Researcher: Which surface of the target does this minibinder cover?

Modeller: Mainly one helix, with nonpolar and acidic side chains, and a neighboring stretch near the C-terminus of a DUF2007 domain-containing protein from an Actinomycetes bacterium. All structures and effects on binding here are computed predictions, not measurements.

Researcher: The target sequence is MDDWVVVEVARSEPEAELLCSVLRGAGIECLPRLTNSGAGAGDGLGTVGAHDIMVSTQDAQDAREILHEPR

The starting binder is DIESYERYLKDAQSIVEKLQYLEFDPSVLEIAIRALKRFRKNVEKKIEEVEEEIEEGSSRRARRLKRIFIYILIYADYIIRMLKRLLKRAKSS

Folding the sequences together gives this model.
């Protein structure tokens, strides 16, 4: 079953695109999605709104390791 | 493949240019810098492979590939420097 899960939340669309670019470079498919969960339901505006970084459940652990890998 | 490497760097540069005019989370930049450093190391390994081919039997194709990979390293370093400048600016605000 290839469900999608949120592994990170980005503050804006460009930040979400950068995180997805990192994941895609590692071979992980990434879907940035505008979130409804800001301070309320009204935070769903495009490039200024928070975005969920979604990956398949099979890739979730690898994605989290990549995004939170220590220096 | 070279085309995928060039596309990755072009996408990264486009995103960085958008971030120059926005407030951003420094941790996002740190993640991107780490990923680009890893990408650069992978390209360095490709250069070593091409250098071995040149030593075993020099070919025009292998020498051309080496020049392209070196350009890709320089491009990656440029993007890393842009990201580091943005990160430094965020820390000094």
């Amino acid at each position: 079953m290839d469900d999608w899960v949120v592994v990170e939340v980005a503050r804006s669309e460009p930040e979400a695109e950068l995180l997805c670019s990192v994941l895609r470079g590692a071979g992980i498919e990434c879907l940035p999605r505008l979130t409804n969960s800001g301070a309320g339901a009204g935070d769903g505006l495009g490039t200024v709104g928070a975005h969920d970084i979604m990956v398949s459940t099979q890739d979730a652990q690898d994605a989290r390791e990549i995004l939170h890998e220590p220096r | 493949d070279i085309e995928s490497y060039e596309r990755y760097l072009k996408d990264a540069q486009s995103i960085v240019e958008k971030l120059q005019y926005l407030e951003f989370d420094p941790s996002v930049l740190e993640i991107a810098i780490r990923a680009l450093k890893r990408f650069r190391k992978n390209v360095e390994k490709k250069i070593e492979e091409v250098e071995e081919e040149i030593e075993e039997g020099s070919s025009r194709r292998a020498r051309r590939l080496k020049r392209i990979f070196i350009y890709i390293l320089i491009y990656a370093d440029y993007i890393i420097r842009m990201l580091k400048r943005l990160l430094k600016r965020a820390k000094s605000s």

Each mutant is compared with the parent, the best design so far. What does K18Q do in the binder's first helix, where lysine rests on target P14 and forms a salt bridge with E17?

Modeller: It is computed to be unfavorable, and the binder cannot be placed reliably. Glutamine lacks the positive charge, which this parent may depend on.

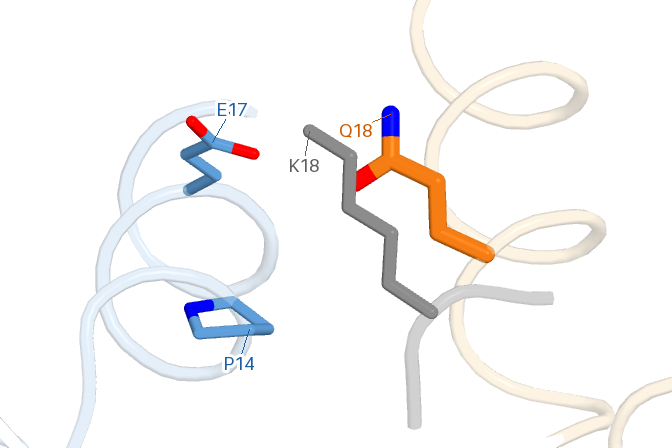
Binder substitution K18Q near target P14 and E17, with the old side chain gray, the new one orange and target residues blue. These views use one predicted model apiece and draw its polar contacts as dashes; some don't hold up in repeat predictions, and the text doesn't count them.

Researcher: What about I31L+I33F in the second helix? I31 packs against target L19, V22 and L67, while I33 has no consistent contact.

Modeller: The pair is computed to be unfavorable, with no dependable binding position. Leucine's different branching may fit poorly, but phenylalanine could also be responsible.

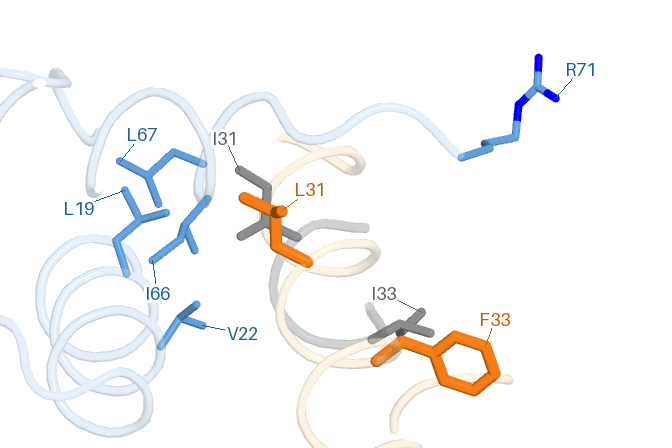
Binder I31L+I33F with target L19, V22, I66, L67 and R71.

Researcher: And I31V alone, at that same nonpolar patch?

Modeller: That is computed to be unfavorable too, and the docking is uncertain. Valine is a carbon shorter and may not reach across the patch.

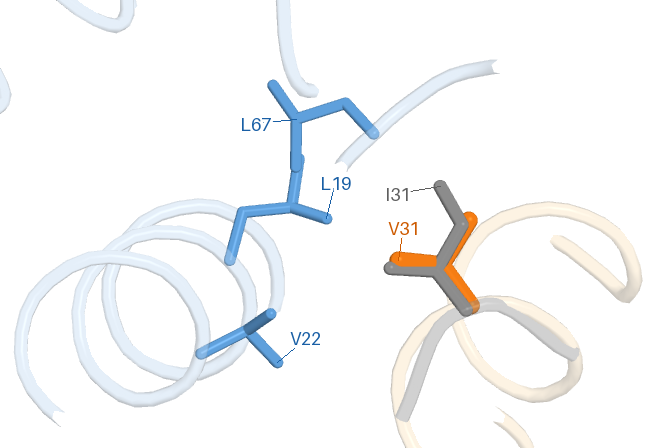
Binder I31V with target L19, V22 and L67.

Researcher: How does Y8H+R34M fare? Y8 grazes target S21, V22 and G25. R34 lies against target E69 and hydrogen-bonds to the backbone of L67 and E69.

Modeller: The computed effect is unfavorable, leaving no trustworthy arrangement. Methionine cannot donate those hydrogen bonds, though histidine's part cannot be separated out.

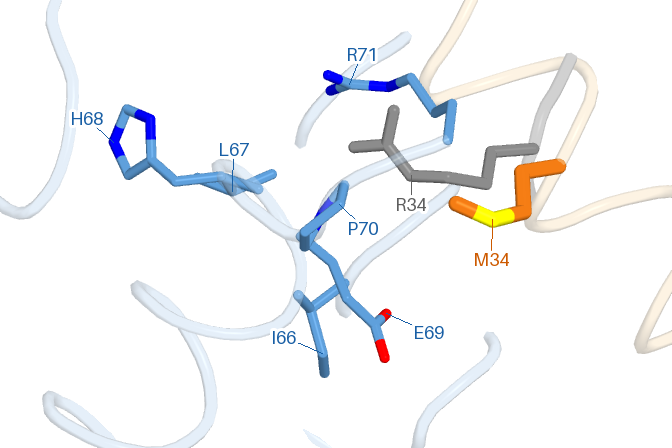
Binder R34M with the target stretch from I66 to R71.

Researcher: What of A35W, where alanine sits against target V22?

Modeller: It is computed to be unfavorable. No convincing complex emerges, perhaps because tryptophan is too bulky for such a close approach.

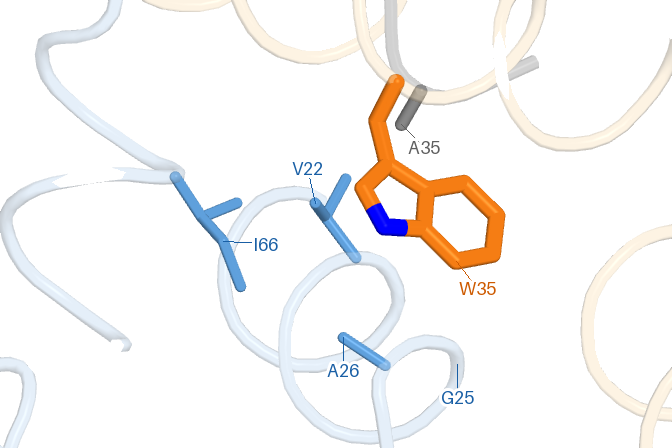
Binder A35W with target V22, G25, A26 and I66.

Researcher: And L19F, at a first-helix leucine touching target P14?

Modeller: This is computed to be favorable and becomes the parent. F19 still meets P14, and aromatic rings often pack well on proline, a plausible reason. Binder Y8 settles onto G25, while K18 loses P14 and I31 loses V22.

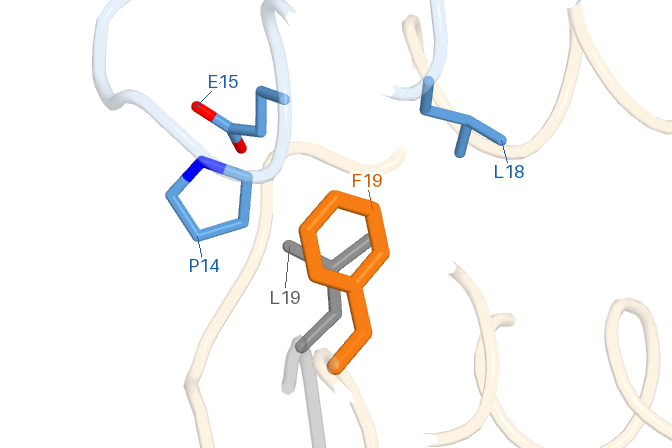
Binder L19F with target P14, E15 and L18.

Researcher: What does I15R do? That isoleucine lies across target E17 and L18.

Modeller: It is computed to be strongly unfavorable, and the binder's placement becomes unreliable. In this parent, arginine may disturb nonpolar packing or put too much positive charge beside binder K18.

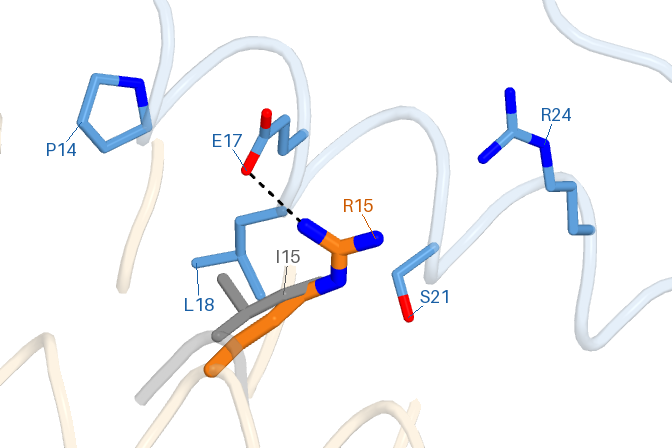
Binder I15R with target P14, E17, L18, S21 and R24.

Researcher: How about V28T, where a second-helix valine contacts target E15, L18 and L19?

Modeller: The change is computed to be unfavorable. Threonine keeps E15 and L19 but loses L18. The shape is similar, so the likely cost is a hydroxyl among leucines.

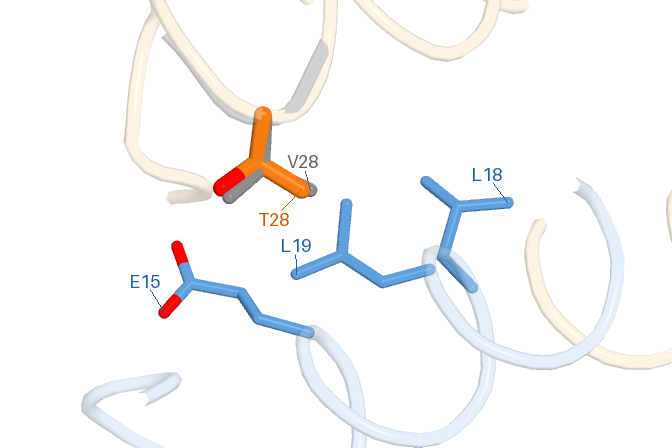
Binder V28T with target E15, L18 and L19.

Researcher: And A32I, one turn along, where alanine touches target L18?

Modeller: It is computed to be unfavorable, although isoleucine reaches L19 and V22 as well as L18. The extra bulk may crowd the helices.

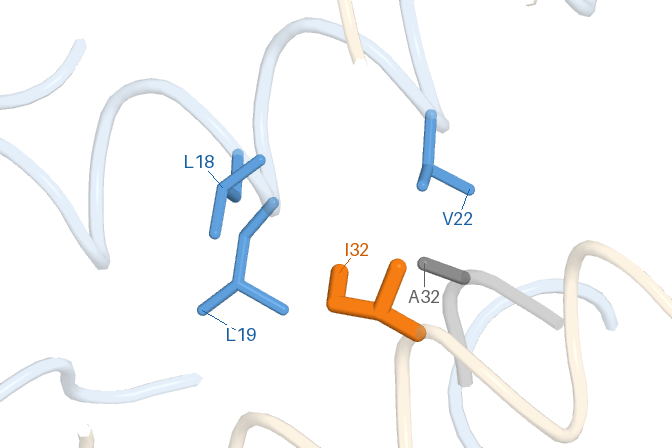
Binder A32I with target L18, L19 and V22.

Researcher: What happens with F24V, in the loop between the helices? The phenylalanine leans on target E15.

Modeller: This one is computed to be favorable and is carried forward. Valine still touches E15. Binder K18 regains P14 and I31 regains V22, while V28 loses L18. A smaller residue may let the loop settle better.

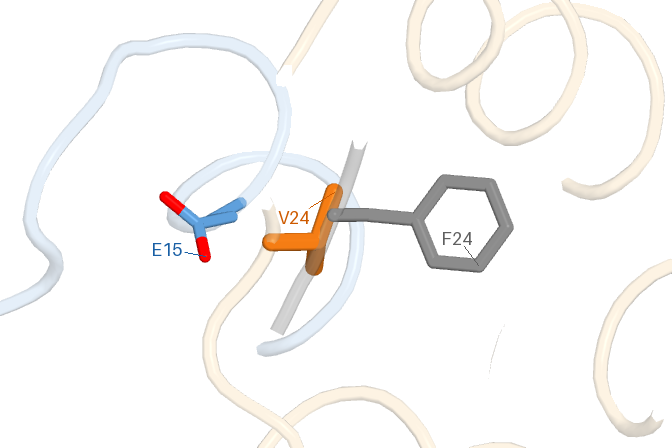
Binder F24V with target E15.

Researcher: And Y8F+L22M? Y8 now brushes target S21 and G25, and loop residue L22 rests on P14.

Modeller: Together they are computed to be favorable, giving a new parent. F8 lightly touches S21, V22 and G25, and M22 spans P14 and E15. Methionine's flexible reach may help, but neither substitution is tested alone.

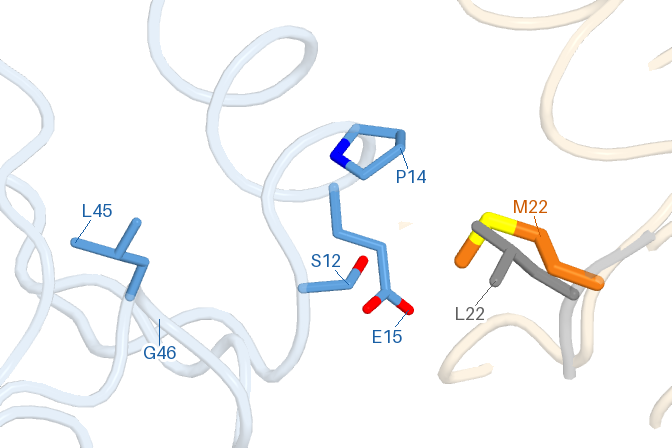
Binder L22M with target S12, P14, E15, L45 and G46.

Researcher: What about D11A+I31L? D11 just reaches target S21, and I31 sits on L19 and L67 in this parent.

Modeller: The mutant is computed to be strongly unfavorable. A11 has no lasting contact, and L31 trades L19 for V22. Binder V28 also loses L19, and D25 loses its packing and salt bridge with target R11. Every replacement of I31 has fared poorly, suggesting its shape matters, though D11A may contribute.

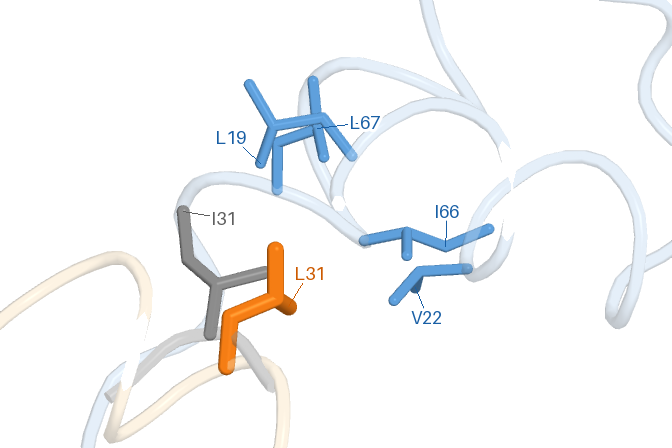
Binder I31L with target L19, V22, I66 and L67.

Researcher: How does A12V+D25A+A32G do? A12 has no regular contact, and A32 meets target L18. D25 packs and pairs with target R11, and its backbone hydrogen-bonds to E15.

Modeller: The combination is computed to be favorable and becomes the parent. V12 grazes L18 and S21, A25 keeps the backbone bond but gives up R11, and G32 only skims L18. Binder V28 recovers L18, while R34 stops packing against E69. Less bulk at 32 may allow a closer fit, consistent with A32I, but no single substitution can be credited.

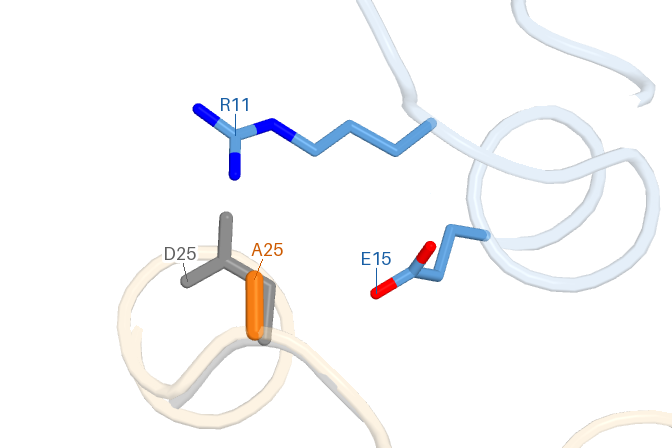
Binder D25A with target R11 and E15.

Researcher: And I15R+K18Q+V43A? I15 covers target E17 and L18, K18 touches P14 and pairs with E17, and V43 makes no persistent contact.

Modeller: This is computed to be about neutral, so the parent stays. R15 packs against P14, E17 and L18 and takes over the E17 salt bridge. Q18 keeps P14, and A43 remains out of contact. Binder F8 gains packing on S21, and R34 packs and hydrogen-bonds with E69. Removing lysine's charge may accommodate arginine, although the parent has also changed since I15R alone.

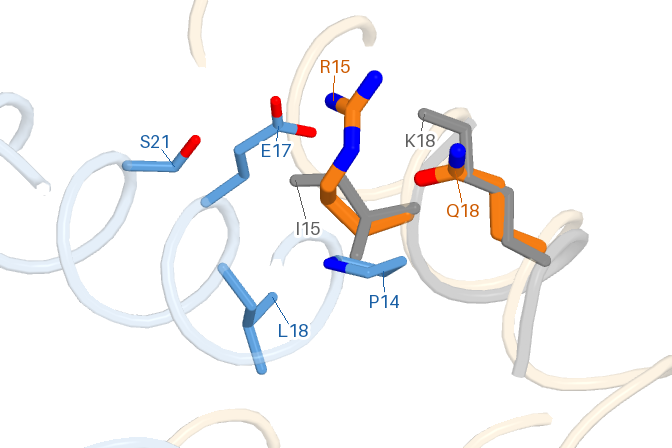
Binder I15R+K18Q with target P14, E17, L18 and S21.

Researcher: What does K18Q alone do now, with lysine still on target P14 and E17?

Modeller: It is computed to be roughly neutral and is not kept. Glutamine retains P14 without the salt bridge. Unlike the starting design, this parent may have enough support elsewhere to spare it.

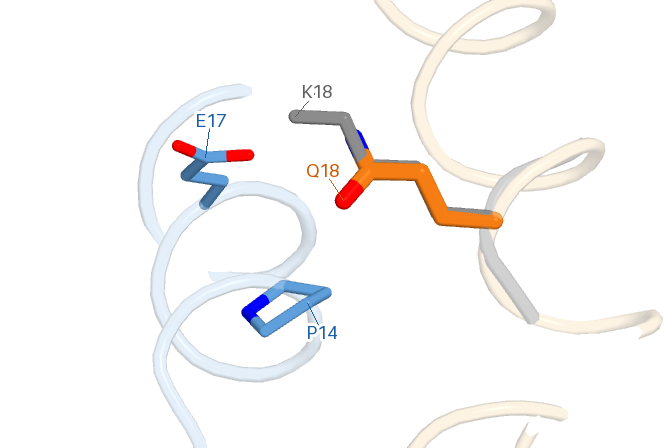
Binder K18Q with target P14 and E17.

Researcher: And R34T? Here arginine hydrogen-bonds to the backbone of target L67 and lies against P70.

Modeller: The computed result is essentially unchanged, and the parent stands. Threonine loses both interactions and only brushes E69, so arginine seems dispensable in this background.

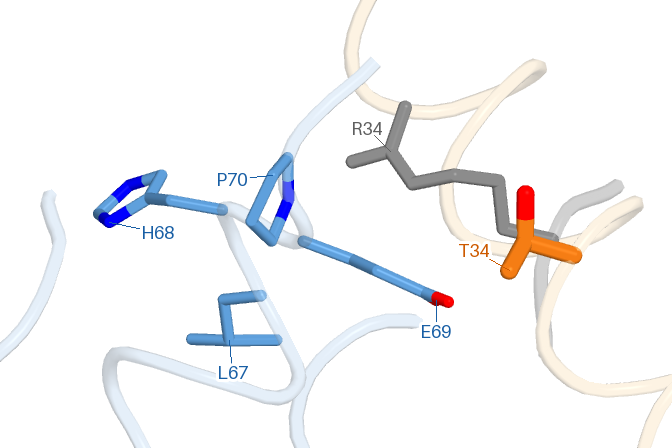
Binder R34T with target L67, H68, E69 and P70.

Researcher: Which design is best overall?

Modeller: The one carrying Y8F+A12V+L19F+L22M+F24V+D25A+A32G. It is computed to be far more favorable than the start, with a confidently predicted interface.

Its sequence is DIESYERFLKDVQSIVEKFQYMEVAPSVLEIGIRALKRFRKNVEKKIEEVEEEIEEGSSRRARRLKRIFIYILIYADYIIRMLKRLLKRAKSS

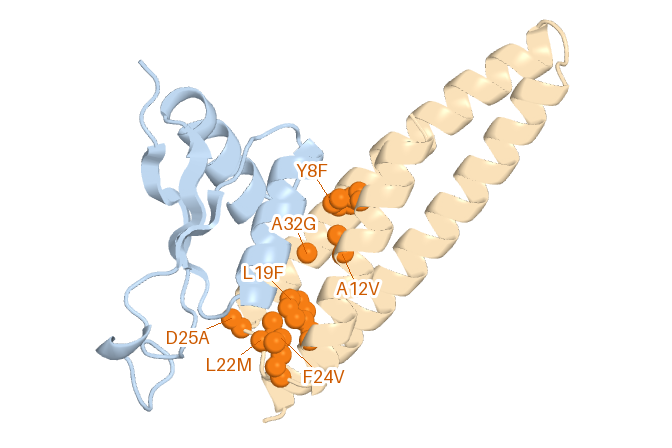
The final complex, with the target pale blue, the binder pale orange and side chains that differ from the start as orange spheres.

Researcher: What does this target want from a binder?

Modeller: The predictions favor nonpolar cover along its helix. Binder F19 packs against target P14, E15 and L18, with M22 beside it and I15 over E17 and L18. They favor valine at 28 against E15 and L18, and isoleucine at 31 against L19, V22 and L67. In the loop, valine is preferred to phenylalanine at 24, and the backbone at 25 bonds to E15.

They favor small residues at 32 and 35, and disfavor bulk there, a hydroxyl at 28, reshaping I31, and arginine at 15 while K18 remains. The polar contacts of K18 and R34 each appear optional once the surrounding packing has improved.